Shaping a nanobody against an ArsR/SmtB family regulator

A tyrosine near the end of the target's chain stands out in a site made largely of helices and rich in leucine. The target is a metalloregulator of the ArsR/SmtB transcription factor family, possibly a single domain of it, and the binder is a nanobody, numbered sequentially along its chain. All structures and effects described here come from modelling, with no experiment behind them.

Target sequence: MLSALGNAKRLLALCRLMDREMAVGALAEAVGLGQSALSQHLARLRDLGIVATRRDGQTIYYRLASDDARRLIGVLYDIYCR

Starting nanobody: QVQLQESGGGLVQPGGSLRLSCTASESIDRILIRGWYRQISGKERELVARIILFLDLTDYSDSVKGRFTITRDNTKNTVYLQMNSLKRGDTAVYYCNAIMLDSGRLGQIWGQGTQVTVSS

Predicted starting complex, target first:
Amino acid sequence: MLSALGNAKRLLALCRLMDREMAVGALAEAVGLGQSALSQHLARLRDLGIVATRRDGQTIYYRLASDDARRLIGVLYDIYCR
Amino acid sequence: QVQLQESGGGLVQPGGSLRLSCTASESIDRILIRGWYRQISGKERELVARIILFLDLTDYSDSVKGRFTITRDNTKNTVYLQMNSLKRGDTAVYYCNAIMLDSGRLGQIWGQGTQVTVSS
Repeated sequence: MLSALGNAKRLLALCRLMDREMAVGALAEAVGLGQSALSQHLARLRDLGIVATRRDGQTIYYRLASDDARRLIGVLYDIYCR
Repeated sequence: QVQLQESGGGLVQPGGSLRLSCTASESIDRILIRGWYRQISGKERELVARIILFLDLTDYSDSVKGRFTITRDNTKNTVYLQMNSLKRGDTAVYYCNAIMLDSGRLGQIWGQGTQVTVSS
């Protein structure tokens, strides 16, 4: 039950990446997750090929990894993030 | 590469129950979404239930909410569809489905289908 709420916030983080790339701190703040928990989730998503990273100085930005990843998340966005 | 095998279909009376199984030939770590669809004779395939594995979220069509439950057993690479309170309108071929990313490309895999018949 409580994990379902956290999973919804993880989906919201992916939905925010539909618009633009974001640093993990900004994403965590936007969806109300702890940065450590969100970072673990994003690392898993990177391993699955859903998100990718770009470094700009000391900041790491996350983005949806490909057009196909965007299509996948776009379907979920229409169902859950509208 | 990945292949899906369904089992558990059959004939059942209205009000009865069945459990369908769908086993993947490889580890589910690469598979992002597992689901069940059905094709009622003369109609297009429609979603029944799915698990979004990387988010641990489930989704059900309105026609089955409260009656069907999708679950998984990662140790067996298997998802299940528990179908309770079956109605004649649930008669269909049930297909399991998996969605994966393979080298950045979406793939979709279907099982061969299993017949569920609800009849008195």

At the start, the binder's CDR2 loop reaches that tyrosine, Y80, and sets its own F54 among target residues including L45, I50 and L72. CDR1 meets target L48 and I50, while CDR3 runs past target S66 and D68. Every change below is made in the nanobody.

The first trial, R34M in CDR1, is predicted to strengthen binding. Neither arginine nor methionine holds a steady contact with the target, and binder F54 loses its contact with target L14, so the contacts do not explain the gain. This variant becomes the working design.

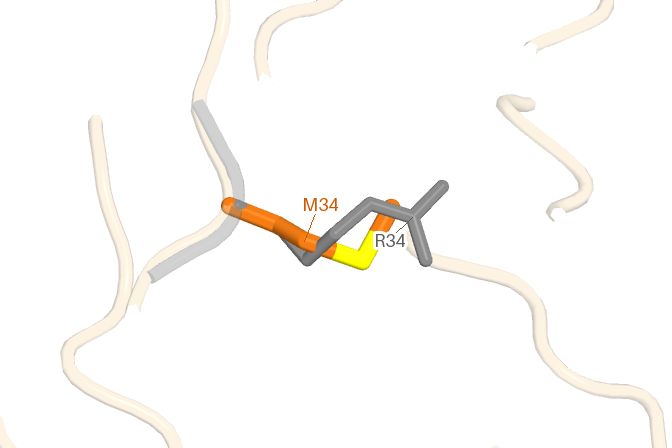
R34M, with no target residue near enough to draw; close-ups show the old side chain in gray, the new in orange and target residues in blue. Throughout, dashed lines are the polar contacts of just the one model drawn; the text goes by what most predictions agree on, which may be fewer bonds.

With F54Q in CDR2 and R105M in CDR3, predicted affinity falls sharply. No reliable bound structure emerges. F54 had rested against target L45, L48, I50 and L72, whereas R105 only grazed D68. A polar amide among greasy side chains is the likelier cause, though the changes are not separated. Both are discarded.

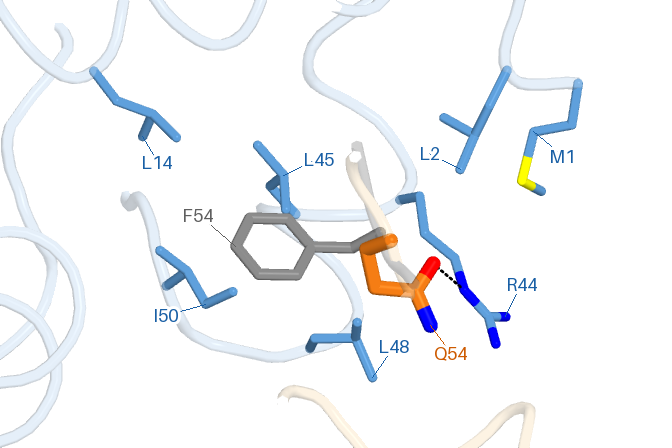
F54Q with target L14, L45, L48 and I50.

L32V in CDR1 and G104Y in CDR3 are together predicted to weaken binding. The shorter valine leaves target L48 and I50 for L72. The tyrosine keeps the backbone hydrogen bond to target S66 and adds packing against G49, A65 and S66. The lost leucine contacts may outweigh this addition, and the pair is dropped.

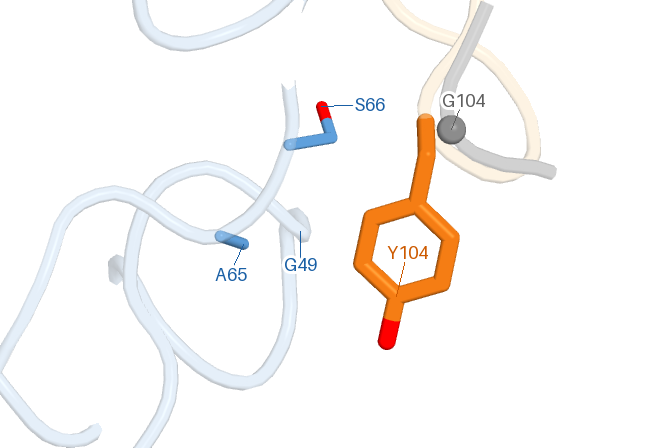
G104Y with target G49, A65 and S66.

Combining F54E with L101Y in CDR3 is predicted to be very harmful. The model cannot place the binder with confidence. L101 had touched target I50, and glutamate would bring a charge into the hydrophobic hollow held by F54. Burying that charge is probably costly, although the tyrosine may contribute. Neither is kept.

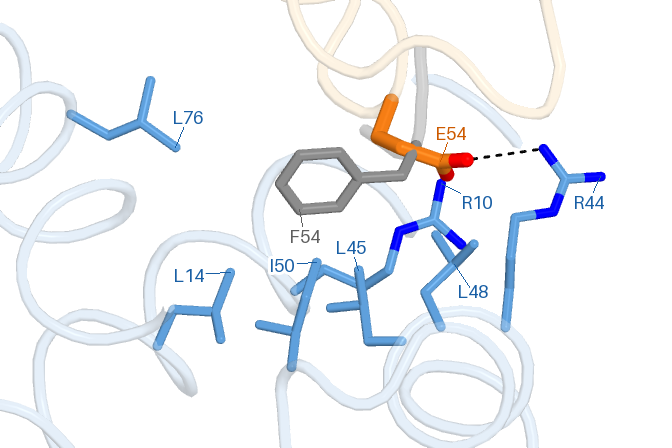
F54E with target L14, L45, L48, I50 and L76.

Predicted binding is stronger with L57M in CDR2 and L101F. Methionine stays against target N7 and trades L11 for Y80, while phenylalanine extends from I50 to G49 and A69. These small target residues plausibly leave room for a ring. Although binder G104 loses its hydrogen bond to S66, both changes enter the working design.

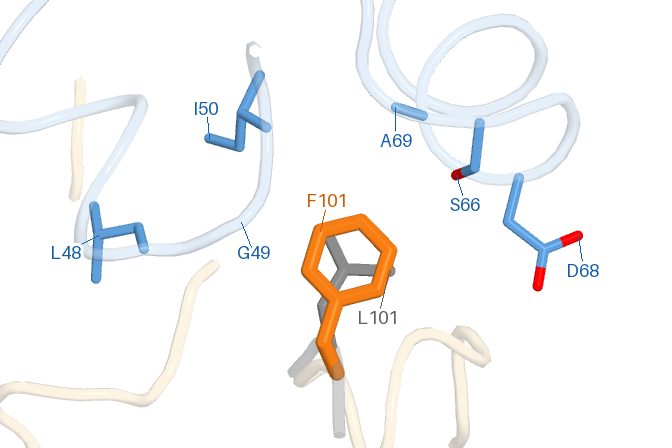
L101F with target G49, I50 and A69.

F101M and Q108N, both in CDR3, are predicted to be harmless but no help. Methionine retains target G49 and A69 and exchanges I50 for D68, which suggests that a ring is not essential here. Position 108 has no stable contact in either form. The working design stays as it is.

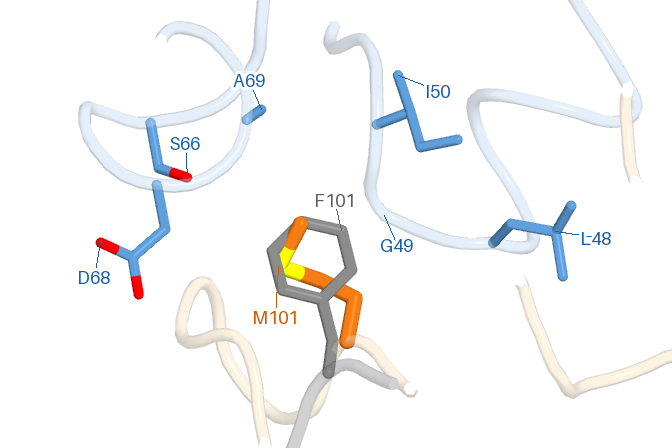
F101M with target G49, I50, D68 and A69.

R30H, L32Y, M57D and R105Y together are predicted to diminish binding severely. The binder no longer finds a dependable position. Previously R30 hydrogen-bonded to the backbone of target D47, L32 lay on L48 and I50, M57 lay on N7 and Y80, and R105 brushed D68. Crowding at 32 or charge at 57 could be responsible, but no single change can be blamed. All are set aside.

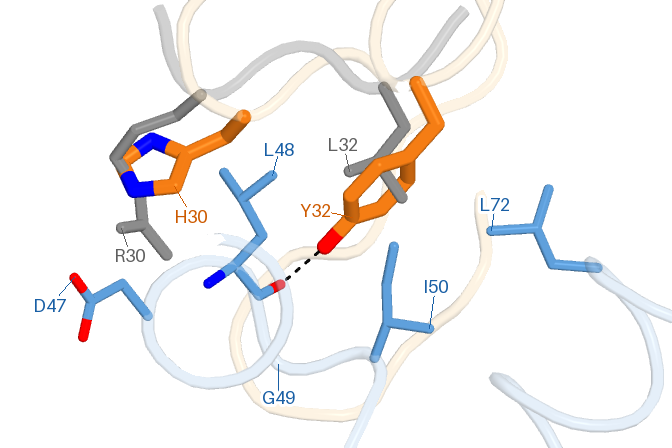
L32Y and R30H with target D47, L48, I50 and L72.

L55R in CDR2 makes predicted binding much weaker. Leucine had packed against target L11 and formed a backbone hydrogen bond to N7; with arginine, the complex cannot be modelled confidently. A long, charged side chain probably suits this snug spot poorly, especially near target R10. Leucine stays.

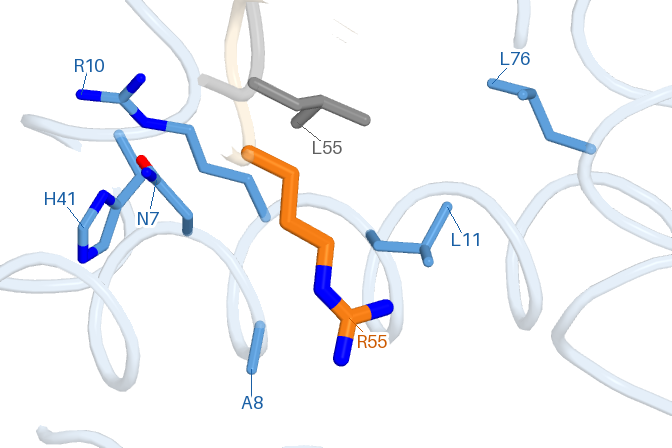
L55R with target N7, R10, L11 and H41.

Predicted affinity rises with I52V in CDR2 plus F101M, D102V and G107Q in CDR3. V52 preserves the contacts with target L76 and Y80, M101 again swaps I50 for D68, and positions 102 and 107 make no lasting contact. Binder D59 gains packing against Y80. Since F101M brought no benefit alongside Q108N, the gain may lie with the other changes. All four are carried forward.

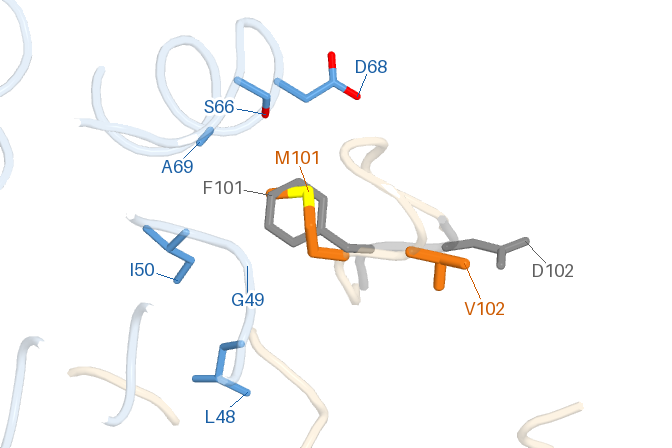
F101M and D102V with target G49, I50, D68 and A69.

Pairing L32V with D59E in CDR2 is predicted to be harmful. Valine keeps target I50 but again trades L48 for L72, and glutamate holds I79 while losing Y80. Binder F54 shifts from L72 toward L48, and the backbone hydrogen bonds from binder D29 to R44 and binder D56 to N7 disappear. The loops seem to settle differently, and neither change is retained.

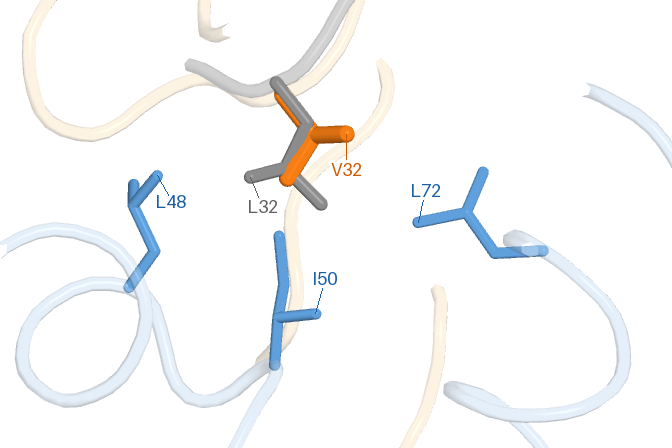
L32V with target L48, I50 and L72.

L55Y is predicted to weaken binding. Tyrosine keeps the leucine's contacts, adds packing against target N7, L14 and H41, and hydrogen-bonds to H41 and the backbone of R10. However, binder F54 gives up L72 and L76 while gaining L48, and binder D56 loses its bond to N7. The larger ring may win its contacts by displacing its neighbours, so L55 remains.

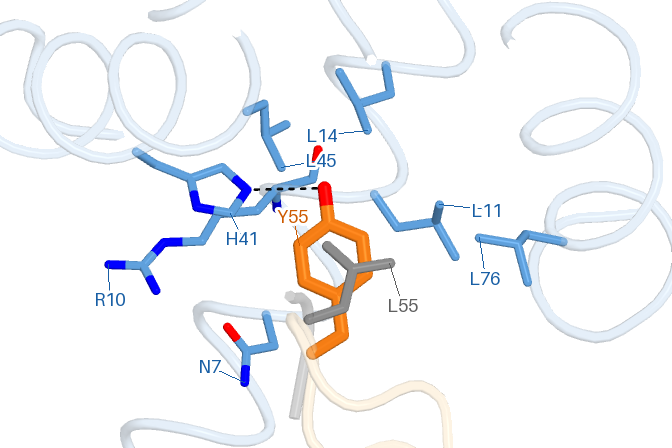
L55Y with target N7, R10, L11, L14 and H41.

Under R50N in CDR2 and L106M in CDR3, predicted affinity drops steeply. Position 50 loses its faint touch on target I79. Methionine maintains the backbone hydrogen bond and packing with target D68 but no longer meets L72. Binder L55 also loses R10 and D59 loses I79, while F54 gains L48. These scattered losses may add up, and the pair is rejected.

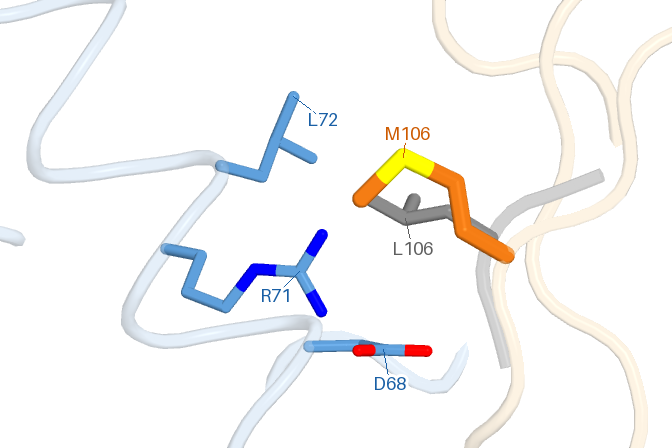
L106M with target D68, R71 and L72.

Predicted binding is weaker with D29T and L32M in CDR1. Methionine covers target L48 and I50 as leucine did, but threonine only skims R44 and L48, without the backbone hydrogen bond to R44. Binder D56 also loses its bond to N7. Aspartate may be better suited to a place beside arginine, and the working design is unchanged.

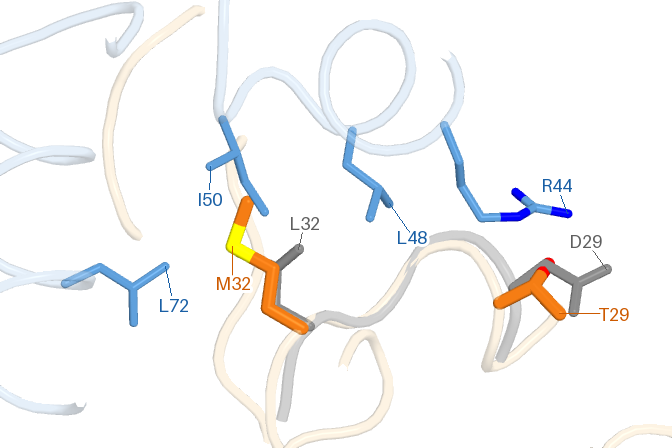
L32M and D29T with target R44, L48 and I50.

M100K and G104Y in CDR3 are predicted to boost binding. Position 100 has no steady target contact before or after. The tyrosine lies against target G49 and A65 and preserves the backbone hydrogen bond to S66, present again by this stage. This hints that L32V was the liability when G104Y was first tried, though lysine may share the credit here. Both join the working design.

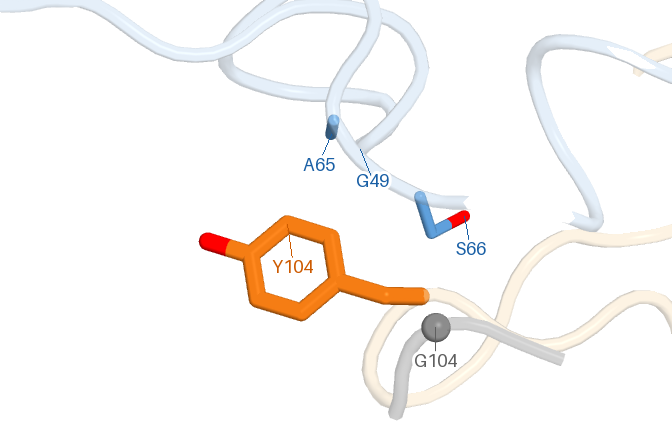
G104Y with target G49, A65 and S66.

With F54L, predicted affinity falls. Leucine still meets target L45 and I50 but loses L72 and L76. Taken with the glutamine and glutamate variants, this suggests that the hollow needs a side chain both hydrophobic and large enough to span it. Phenylalanine is kept.

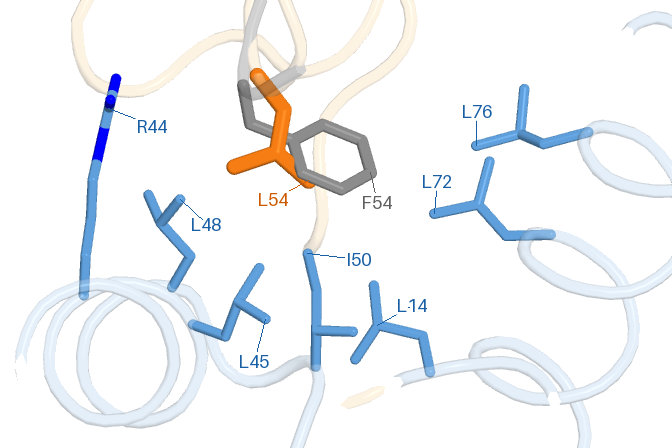
F54L with target L45, I50, L72 and L76.

T58I in CDR2 with L106W is predicted to diminish binding. Isoleucine loses the backbone hydrogen bond to target Y80 and only brushes that residue. Tryptophan holds on to D68 but, like methionine earlier, loses L72, as does binder F54. Leucine's compact, branched shape may fit best here, although neither substitute was tried alone. Both changes are dropped.

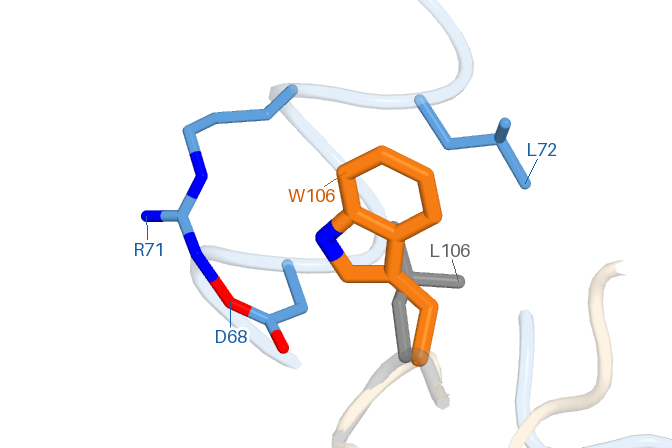
L106W with target D68, R71 and L72.

The best design overall is the one completed by M100K and G104Y. It also carries R34M, I52V, L57M, L101M, D102V and G107Q, has a confidently modelled interface, and is predicted to bind far more strongly than the starting nanobody.

Final nanobody: QVQLQESGGGLVQPGGSLRLSCTASESIDRILIMGWYRQISGKERELVARIVLFLDMTDYSDSVKGRFTITRDNTKNTVYLQMNSLKRGDTAVYYCNAIKMVSYRLQQIWGQGTQVTVSS

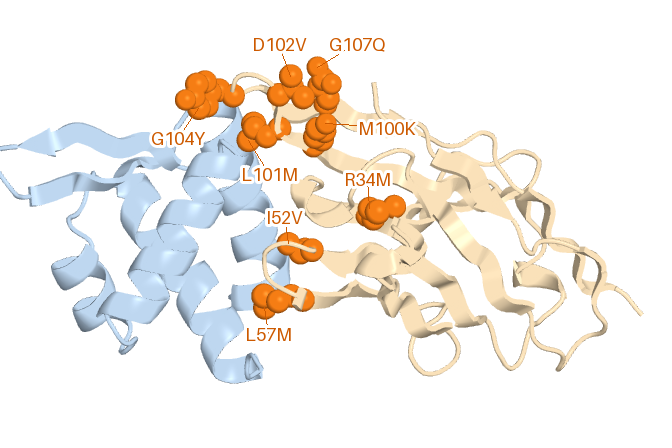
The whole final complex, with the target in pale blue, the binder in pale orange and side chains that differ from the start as orange spheres.

For this target, the predictions favor a hydrophobic centre: phenylalanine at binder position 54 spanning target L45, I50, L72 and L76, and leucine at 55 against L11. With less certainty, since they were only varied alongside other changes, they favor leucines at 32 and 106, covering target L48 and I50 and target L72 respectively. Around target Y80, the preferred set is V52, M57, T58 and D59. Binder position 101 accepts methionine or phenylalanine over target G49 and A69, and 104 accommodates tyrosine over G49 and A65. Backbone hydrogen bonds to target N7, R44, S66, D68 and Y80 frame this packing. The predictions argue against polar, charged or smaller residues at 54, arginine or tyrosine at 55, and probably valine at 32, as well as any added bulk that gains contacts at the expense of F54's seat.